Substitutions in a nanobody directed against a bacterial cytoplasmic protein

The target is a bacterial cytoplasmic protein with the sequence: MIVGTVRIELHIPGSTSLKAKRSVLNRIKERLKSRFNASVAEVDHQDLWQRAALGVAIVGVEKRVLDSMLSRIISVVETETRVEIIGLYTRFHRLTEG

The starting nanobody, numbered sequentially along its chain, is: QLQLVESGGGLVQAGGSMRLSCAASRNSPFSSMGWHRQAPGKQRELVAKIVDGWIFYADSVKGRFTISRDNTKNTVYLQMNSLKVEDTAVYYCAAYNVEEDRFYWGQGTQVTVSS

Computed backbone of the complex, before any changes:
Amino acid sequence: MIVGTVRIELHIPGSTSLKAKRSVLNRIKERLKSRFNASVAEVDHQDLWQRAALGVAIVGVEKRVLDSMLSRIISVVETETRVEIIGLYTRFHRLTEG
Amino acid sequence: QLQLVESGGGLVQAGGSMRLSCAASRNSPFSSMGWHRQAPGKQRELVAKIVDGWIFYADSVKGRFTISRDNTKNTVYLQMNSLKVEDTAVYYCAAYNVEEDRFYWGQGTQVTVSS
């Protein structure tokens, strides 16, 4: 099996509090979880008002299929007008038995 | 200080082509460079951007516009083909500097597409 991950670095210029940031991130996380069979979590910058890092993980059998799914996930995040994607870091881990 | 300077705008007939350029006034580590546009009476919208090798286009420009970035990564281009009157807007360059943790915006260049 293969595990694919992406770390999505976000800038949130309209956020004036951690509560405002959380509202934006929760909407993004809900849209991702409703469209994809993926694990989604905030993985860094928890104490910054205008920065966030989202971690996304997916599992499958073919890297090509997972790469296509990560591309779709990133595109959904890009539709959120209140955030700006400022970094994308993708990794794939092949696990022989699990 | 660091500035983004747009060039290449102007007047063009519908169906025509135009190439925009945006250059940073000095070398900087930009993780993101791209183009936004604002038509009169409308909100600014993303047109295209490059983030760490990933390329994004607005649906309204897919297949007509092409974004590219030069080898120094301090200049970004927008090739606009099959232009429509609806593409008329001020086009703004934007870039994210990772060392300074901040966005830079250009002053904008007018693109006018006449029928």
């Amino acid at each position: 099996m293969i595990v694919g991950t992406v770390r999505i670095e976000l800038h949130i210029p309209g956020s004036t509090s951690l509560k405002a940031k959380r509202s934006v991130l929760n909407r993004i996380k809900e849209r991702l979880k409703s469209r994809f069979n993926a694990s989604v979590a905030e993985v860094d910058h928890q104490d910054l008002w205008q920065r966030a890092a989202l971690g996304v993980a997916i599992v499958g059998v073919e890297k090509r299929v997972l790469d296509s799914m990560l591309s779709r996930i990133i595109s959904v995040v890009e539709t959120e007008t209140r955030v700006e994607i400022i970094g994308l870091y993708t990794r794939f881990h092949r696990l022989t038995e699990g | 200080q660091l500035q983004l300077v747009e060039s290449g705008g102007g007047l063009v007939q519908a169906g025509g082509s135009m190439r925009l350029s945006c250059a940073a006034s000095r070398n900087s580590p930009f993780s993101s460079m791209g183009w936004h546009r604002q038509a009169p009476g409308k909100q600014r919208e993303l047109v295209a951007k490059i983030v760490d090798g990933w390329i994004f286009y607005a649906d309204s420009v897919k297949g007509r516009f092409t974004i590219s970035r030069d080898n120094t990564k301090n200049t970004v281009y927008l090739q606009m083909n099959s232009l429509k009157v609806e593409d008329t807007a001020v086009y703004y360059c934007a870039a994210y500097n990772v060392e300074e943790d901040r966005f830079y915006w250009g002053q904008g260049t007018q693109v006018t597409v006449s029928s």

All structures and binding changes described here come from computation, and none from laboratory measurement.

The first mutant combines S31D and V51L. In the binder, Ser31 of CDR1 hydrogen-bonds to the backbone of target Ile86, and Val51 of CDR2 lies along the target strand from Ile85 to Leu88. The mutant is predicted to be a far poorer binder than its parent, the starting design. It has no reliably modelled pose. Crowding against the strand is plausible, but the two effects cannot be separated.

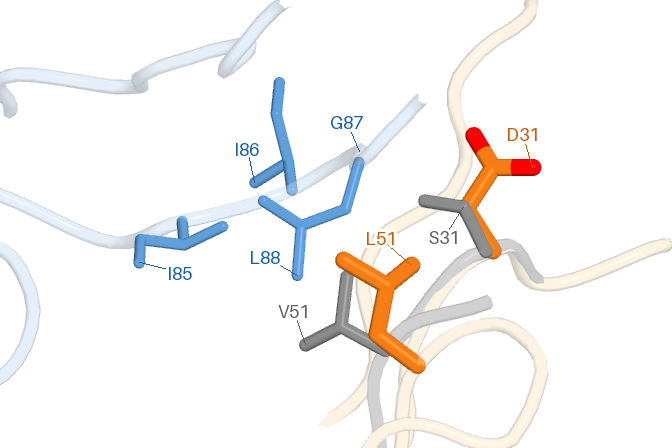
S31D and V51L laid onto the parent's pose near target Ile85 to Leu88, with old side chains gray, new ones orange and target residues blue. Only one of the repeated predictions is pictured each time, with dashes for its possible hydrogen bonds; the text follows the consensus of the predictions, so the two can differ.

Y96M replaces a CDR3 tyrosine that rests against target Ile86. This mutant is expected to engage the target less strongly than the parent. Its placement is uncertain, though a flexible methionine may cover Ile86 less well than a flat ring.

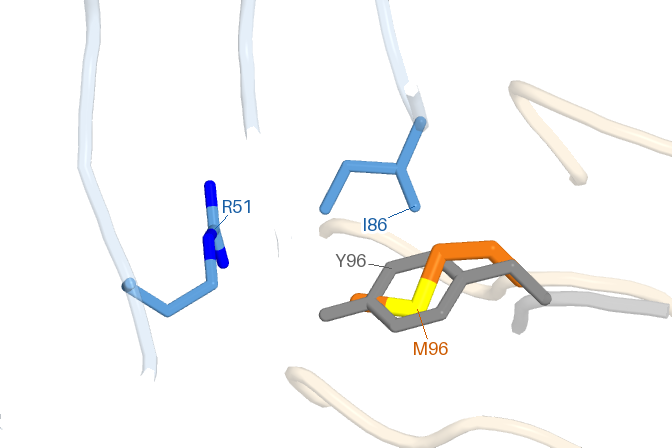
Y96M with target Arg51 and Ile86.

D52N alters a CDR2 aspartate that hydrogen-bonds to the backbone of target Leu88. The substitution is predicted to help binding, and this mutant becomes the parent. Asn52 keeps the bond and also packs against target Leu88 and Tyr89, perhaps because a neutral amide is easier to bury there than a carboxylate.

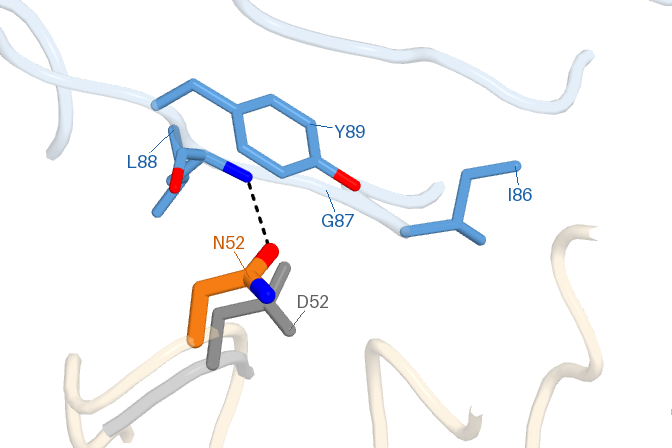
D52N beside target Ile86 to Tyr89.

V98E changes a CDR3 valine that only grazes target Tyr89. The model suggests a poorer binder than the parent, so valine stays. Glu98 makes the same marginal contact, leaving the decline unexplained.

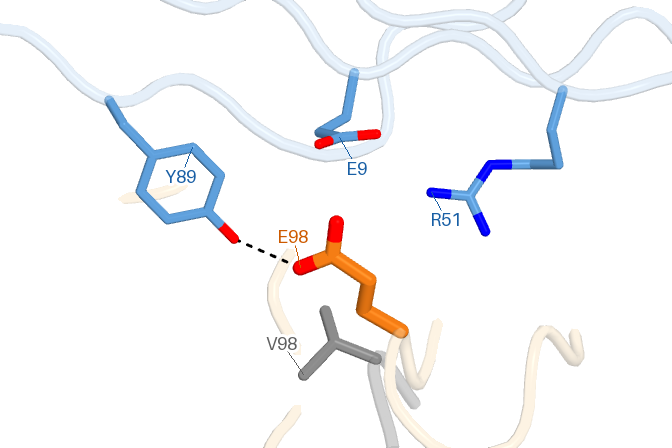
V98E with target Glu9, Arg51 and Tyr89.

S31L puts leucine in place of the serine bonded to the backbone of target Ile86. Computed engagement is far weaker than the parent's, and no dependable pose emerges. Leucine has no hydroxyl to offer and is probably too bulky so near the strand.

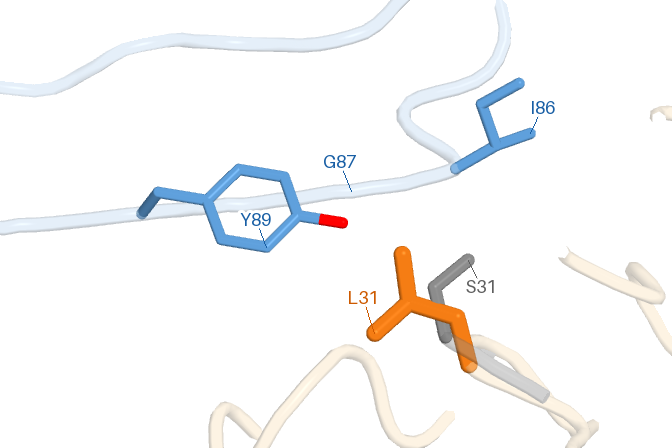
S31L with target Ile86, Gly87 and Tyr89.

S32L enlarges the neighbouring binder serine, which scarcely reaches target Ile86. It improves predicted binding and joins D52N in the parent. Leu32 packs against Ile86, presumably burying nonpolar surface that serine leaves uncovered.

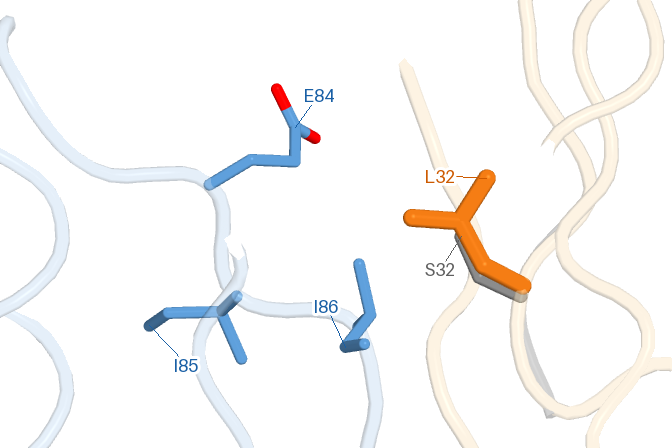
S32L beside target Glu84, Ile85 and Ile86.

S31W and Y96E come together. Binder Ser31 bonds to the backbone of target Ile86, while Tyr96 touches Ile86 and, in this parent, hydrogen-bonds to target Arg51. The mutant is expected to be a much poorer binder, and both substitutions are dropped. It cannot be placed with confidence. Bulk at position 31 and a charge beside the nonpolar Ile86 could each contribute.

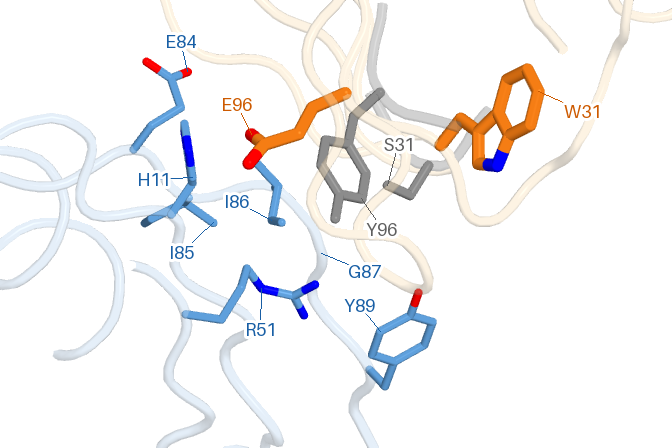
S31W and Y96E laid onto the parent's pose, with target residues including His11, Arg51 and Ile86.

F56V shrinks a CDR2 phenylalanine that contacts Ile74 and Glu78 on a target helix and Leu88 on the strand. In the model, this mutant engages the target far less strongly than the parent. Val56 reaches only Glu78, suggesting that the ring is needed to span the hydrophobic surface between helix and strand.

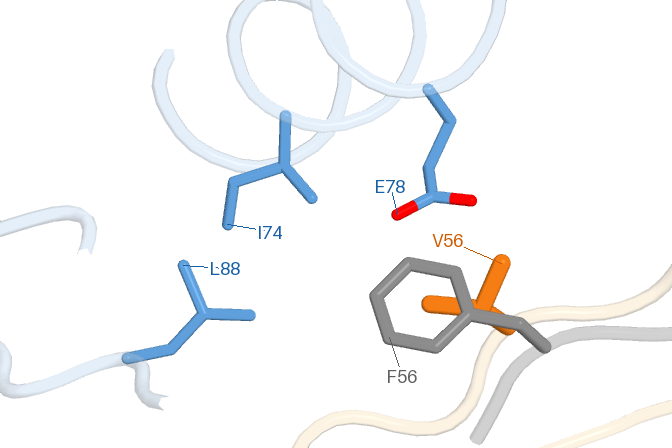
F56V with target Ile74, Glu78 and Leu88.

N52Y replaces the asparagine that bonds to the backbone of target Leu88 and lies against Leu88 and Tyr89. It is predicted to hinder binding severely, so Asn52 is retained. Tyr52 contacts target Gly87 and Tyr89 and hydrogen-bonds to the latter, but the backbone bond disappears. Binder Val51 also loses target Leu88, and binder Trp54 loses target Thr90, although binder Lys49 gains packing against target Glu84. The large ring appears to unseat CDR2.

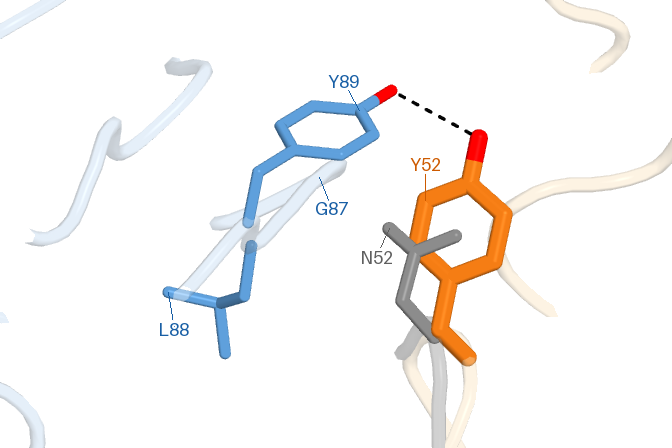
N52Y with target Gly87, Leu88 and Tyr89.

Y96F and E99R both alter CDR3, where Tyr96 bonds to target Arg51 and touches Ile86, and Glu99 has no persistent target contact. The mutant is predicted to be a better binder than the parent, and both substitutions are carried forward. Phe96 keeps the Ile86 contact without the hydrogen bond, while Arg99 finds no steady partner. The tyrosine hydroxyl thus seems dispensable, but the gain cannot be assigned to either substitution alone.

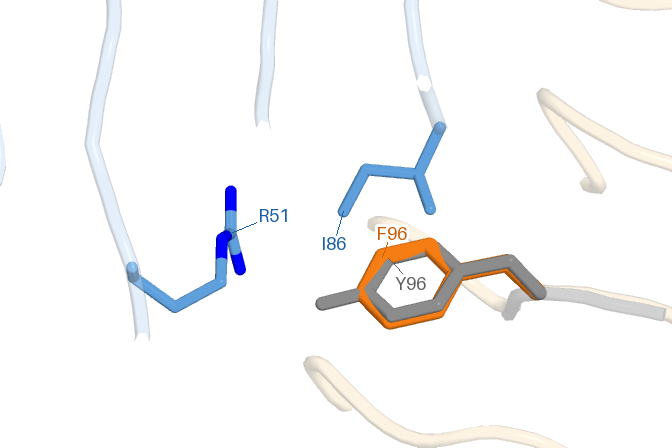
Y96F with target Arg51 and Ile86.

N97S changes a CDR3 asparagine that makes no lasting contact with the target. Modelled engagement is about as strong as that of the parent, which is kept. Ser97 likewise has no stable contact, consistent with a position that contributes little to the interface.

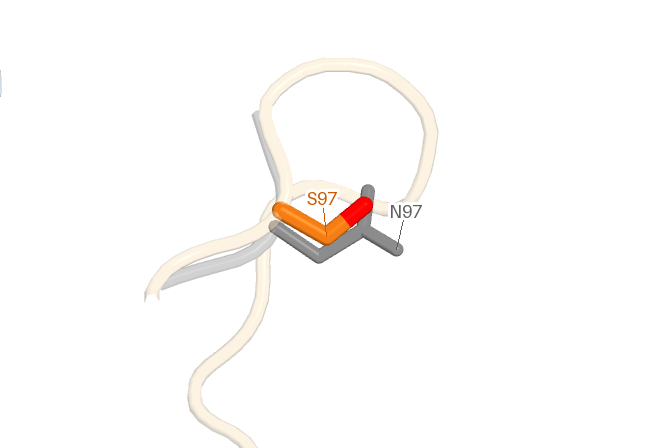
N97S, with no target residue close enough to be drawn.

S31G removes the side chain of the serine bonded to the backbone of target Ile86. The substitution is expected to hinder binding and is not kept. Gly31 only brushes Ile86, and the bond is gone. Since glycine cannot cause crowding, this position seems to need serine's hydrogen bonding as well as its small size.

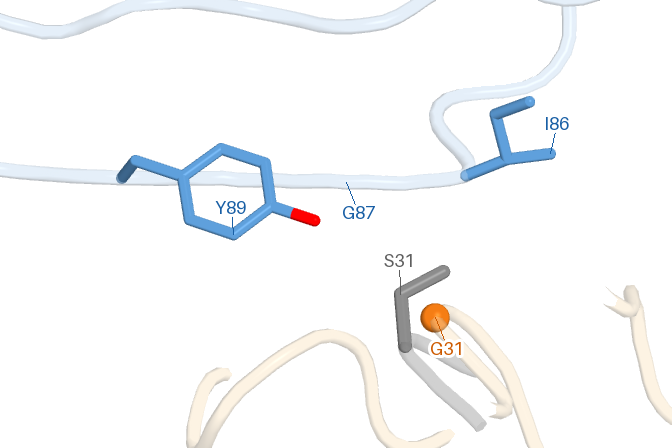
S31G with target Ile86, Gly87 and Tyr89.

L32Y and F56W enlarge binder Leu32, which rests on target Ile86, and binder Phe56, which touches target Ile74, Glu78 and Leu88. The prediction is a far poorer binder than the parent. Tyr32 keeps Ile86 and adds packing and a hydrogen bond with target Glu84, whereas Trp56 retains only Glu78 and binder Trp54 loses target Thr90. The resemblance to F56V points to a poor fit at position 56, although a cost from Tyr32 cannot be excluded.

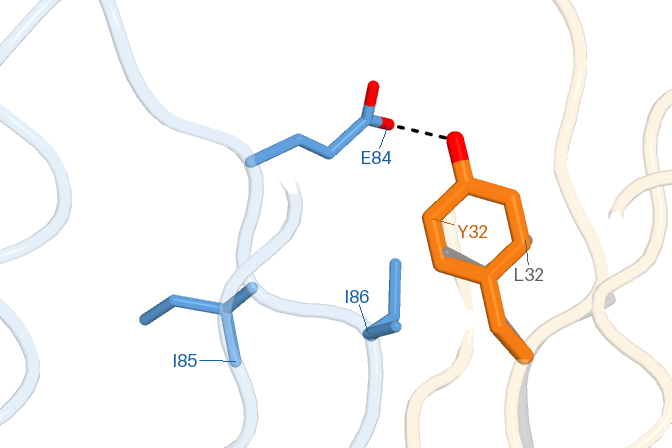
L32Y beside target Glu84, Ile85 and Ile86.

K49R and N52T are paired in CDR2. Binder Lys49 forms salt bridges with target Glu78 and Glu84 and bonds to the backbone of Ile85, while Asn52 bonds to target Leu88 and packs against it and Tyr89. The mutant is computed to engage the target far less strongly than the parent. Arg49 merely skims Glu84 and Ile85. Thr52 preserves the backbone bond and the Tyr89 contact but not the Leu88 packing, and binder Val51 trades Leu88 for Ile85. Loss of the lysine's polar network is a plausible cause, though neither substitution is tested alone.

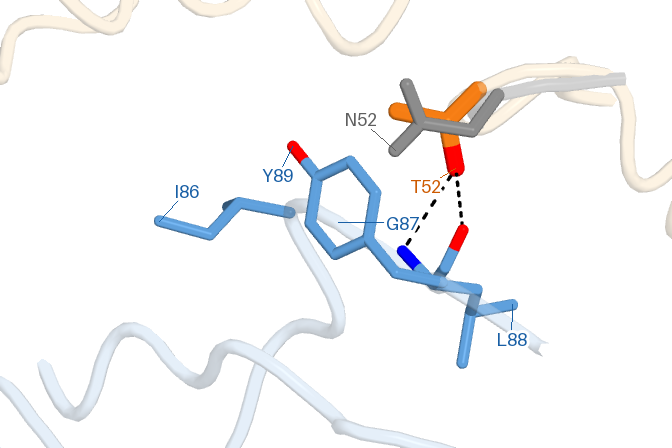
N52T beside target Ile86 to Tyr89.

V98E recurs in a parent that has since acquired S32L, Y96F and E99R, with Val98 still just touching target Tyr89. Here it is roughly neutral for predicted binding, and the parent is unchanged. Glu98 packs against Tyr89 and hydrogen-bonds to it, but lies near target Glu9, where repulsion may offset the gain. The effect of a substitution can therefore depend on the surrounding sequence.

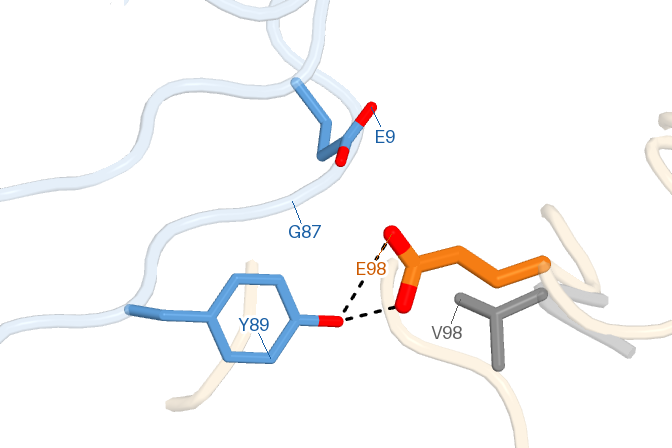
V98E with target Glu9, Gly87 and Tyr89.

V51I adds a carbon to the binder valine that now lies against target Ile86, Gly87 and Leu88. The mutant is expected to be a poorer binder than the parent. Ile51 contacts Ile85 instead of Ile86, and binder Lys49 loses its salt bridge to target Glu84 and its bond to the Ile85 backbone. Even a little extra bulk seems to disturb the neighbouring polar contacts.

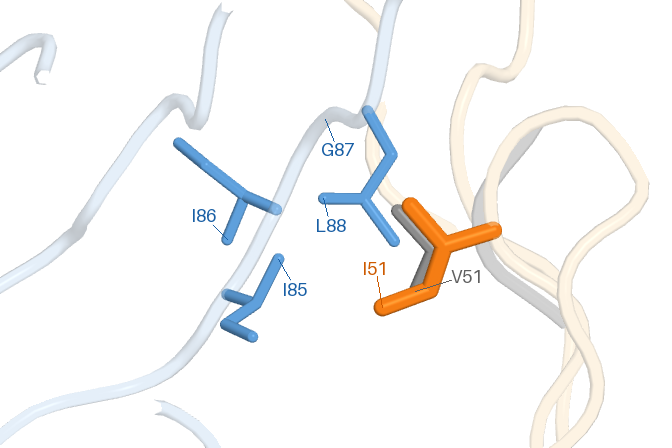
V51I beside target Ile85 to Leu88.

The best design overall carries S32L, D52N, Y96F and E99R. It is predicted to bind far better than the starting nanobody, with moderate confidence in the modelled interface.

Its sequence is: QLQLVESGGGLVQAGGSMRLSCAASRNSPFSLMGWHRQAPGKQRELVAKIVNGWIFYADSVKGRFTISRDNTKNTVYLQMNSLKVEDTAVYYCAAFNVREDRFYWGQGTQVTVSS

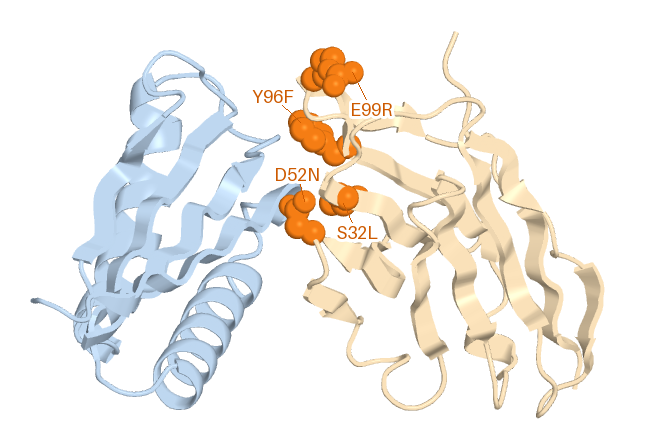
The final complex, with the target pale blue, the binder pale orange and side chains that differ from the start shown as orange spheres.

The predictions favor a binder that follows the target strand from Glu84 to Thr90 and hydrogen-bonds to its backbone through Ser31, Lys49 and Asn52. Of the residues tried, these positions prefer a small hydroxyl side chain, a lysine that also pairs with target Glu78 and Glu84, and a compact neutral amide, respectively. Nonpolar side chains surround these bonds. Binder Leu32, Phe96 and Phe103 cover target Ile86, Val51 fits closely against the strand, and Trp54 and Phe56 bridge target Ile74 and Leu88. Binder Asp101 adds a salt bridge to target Arg51, although it, like Trp54 and Phe103, is untested by substitution.

The predictions disfavor replacing binder Ser31, enlarging Val51, placing a large ring at position 52, and removing the ring at position 56 or 96. Arginine at 49 and tryptophan at 56 also look unfavorable, on the more limited evidence of double mutants. New contacts appear most useful when they leave the existing backbone bonds and hydrophobic packing intact.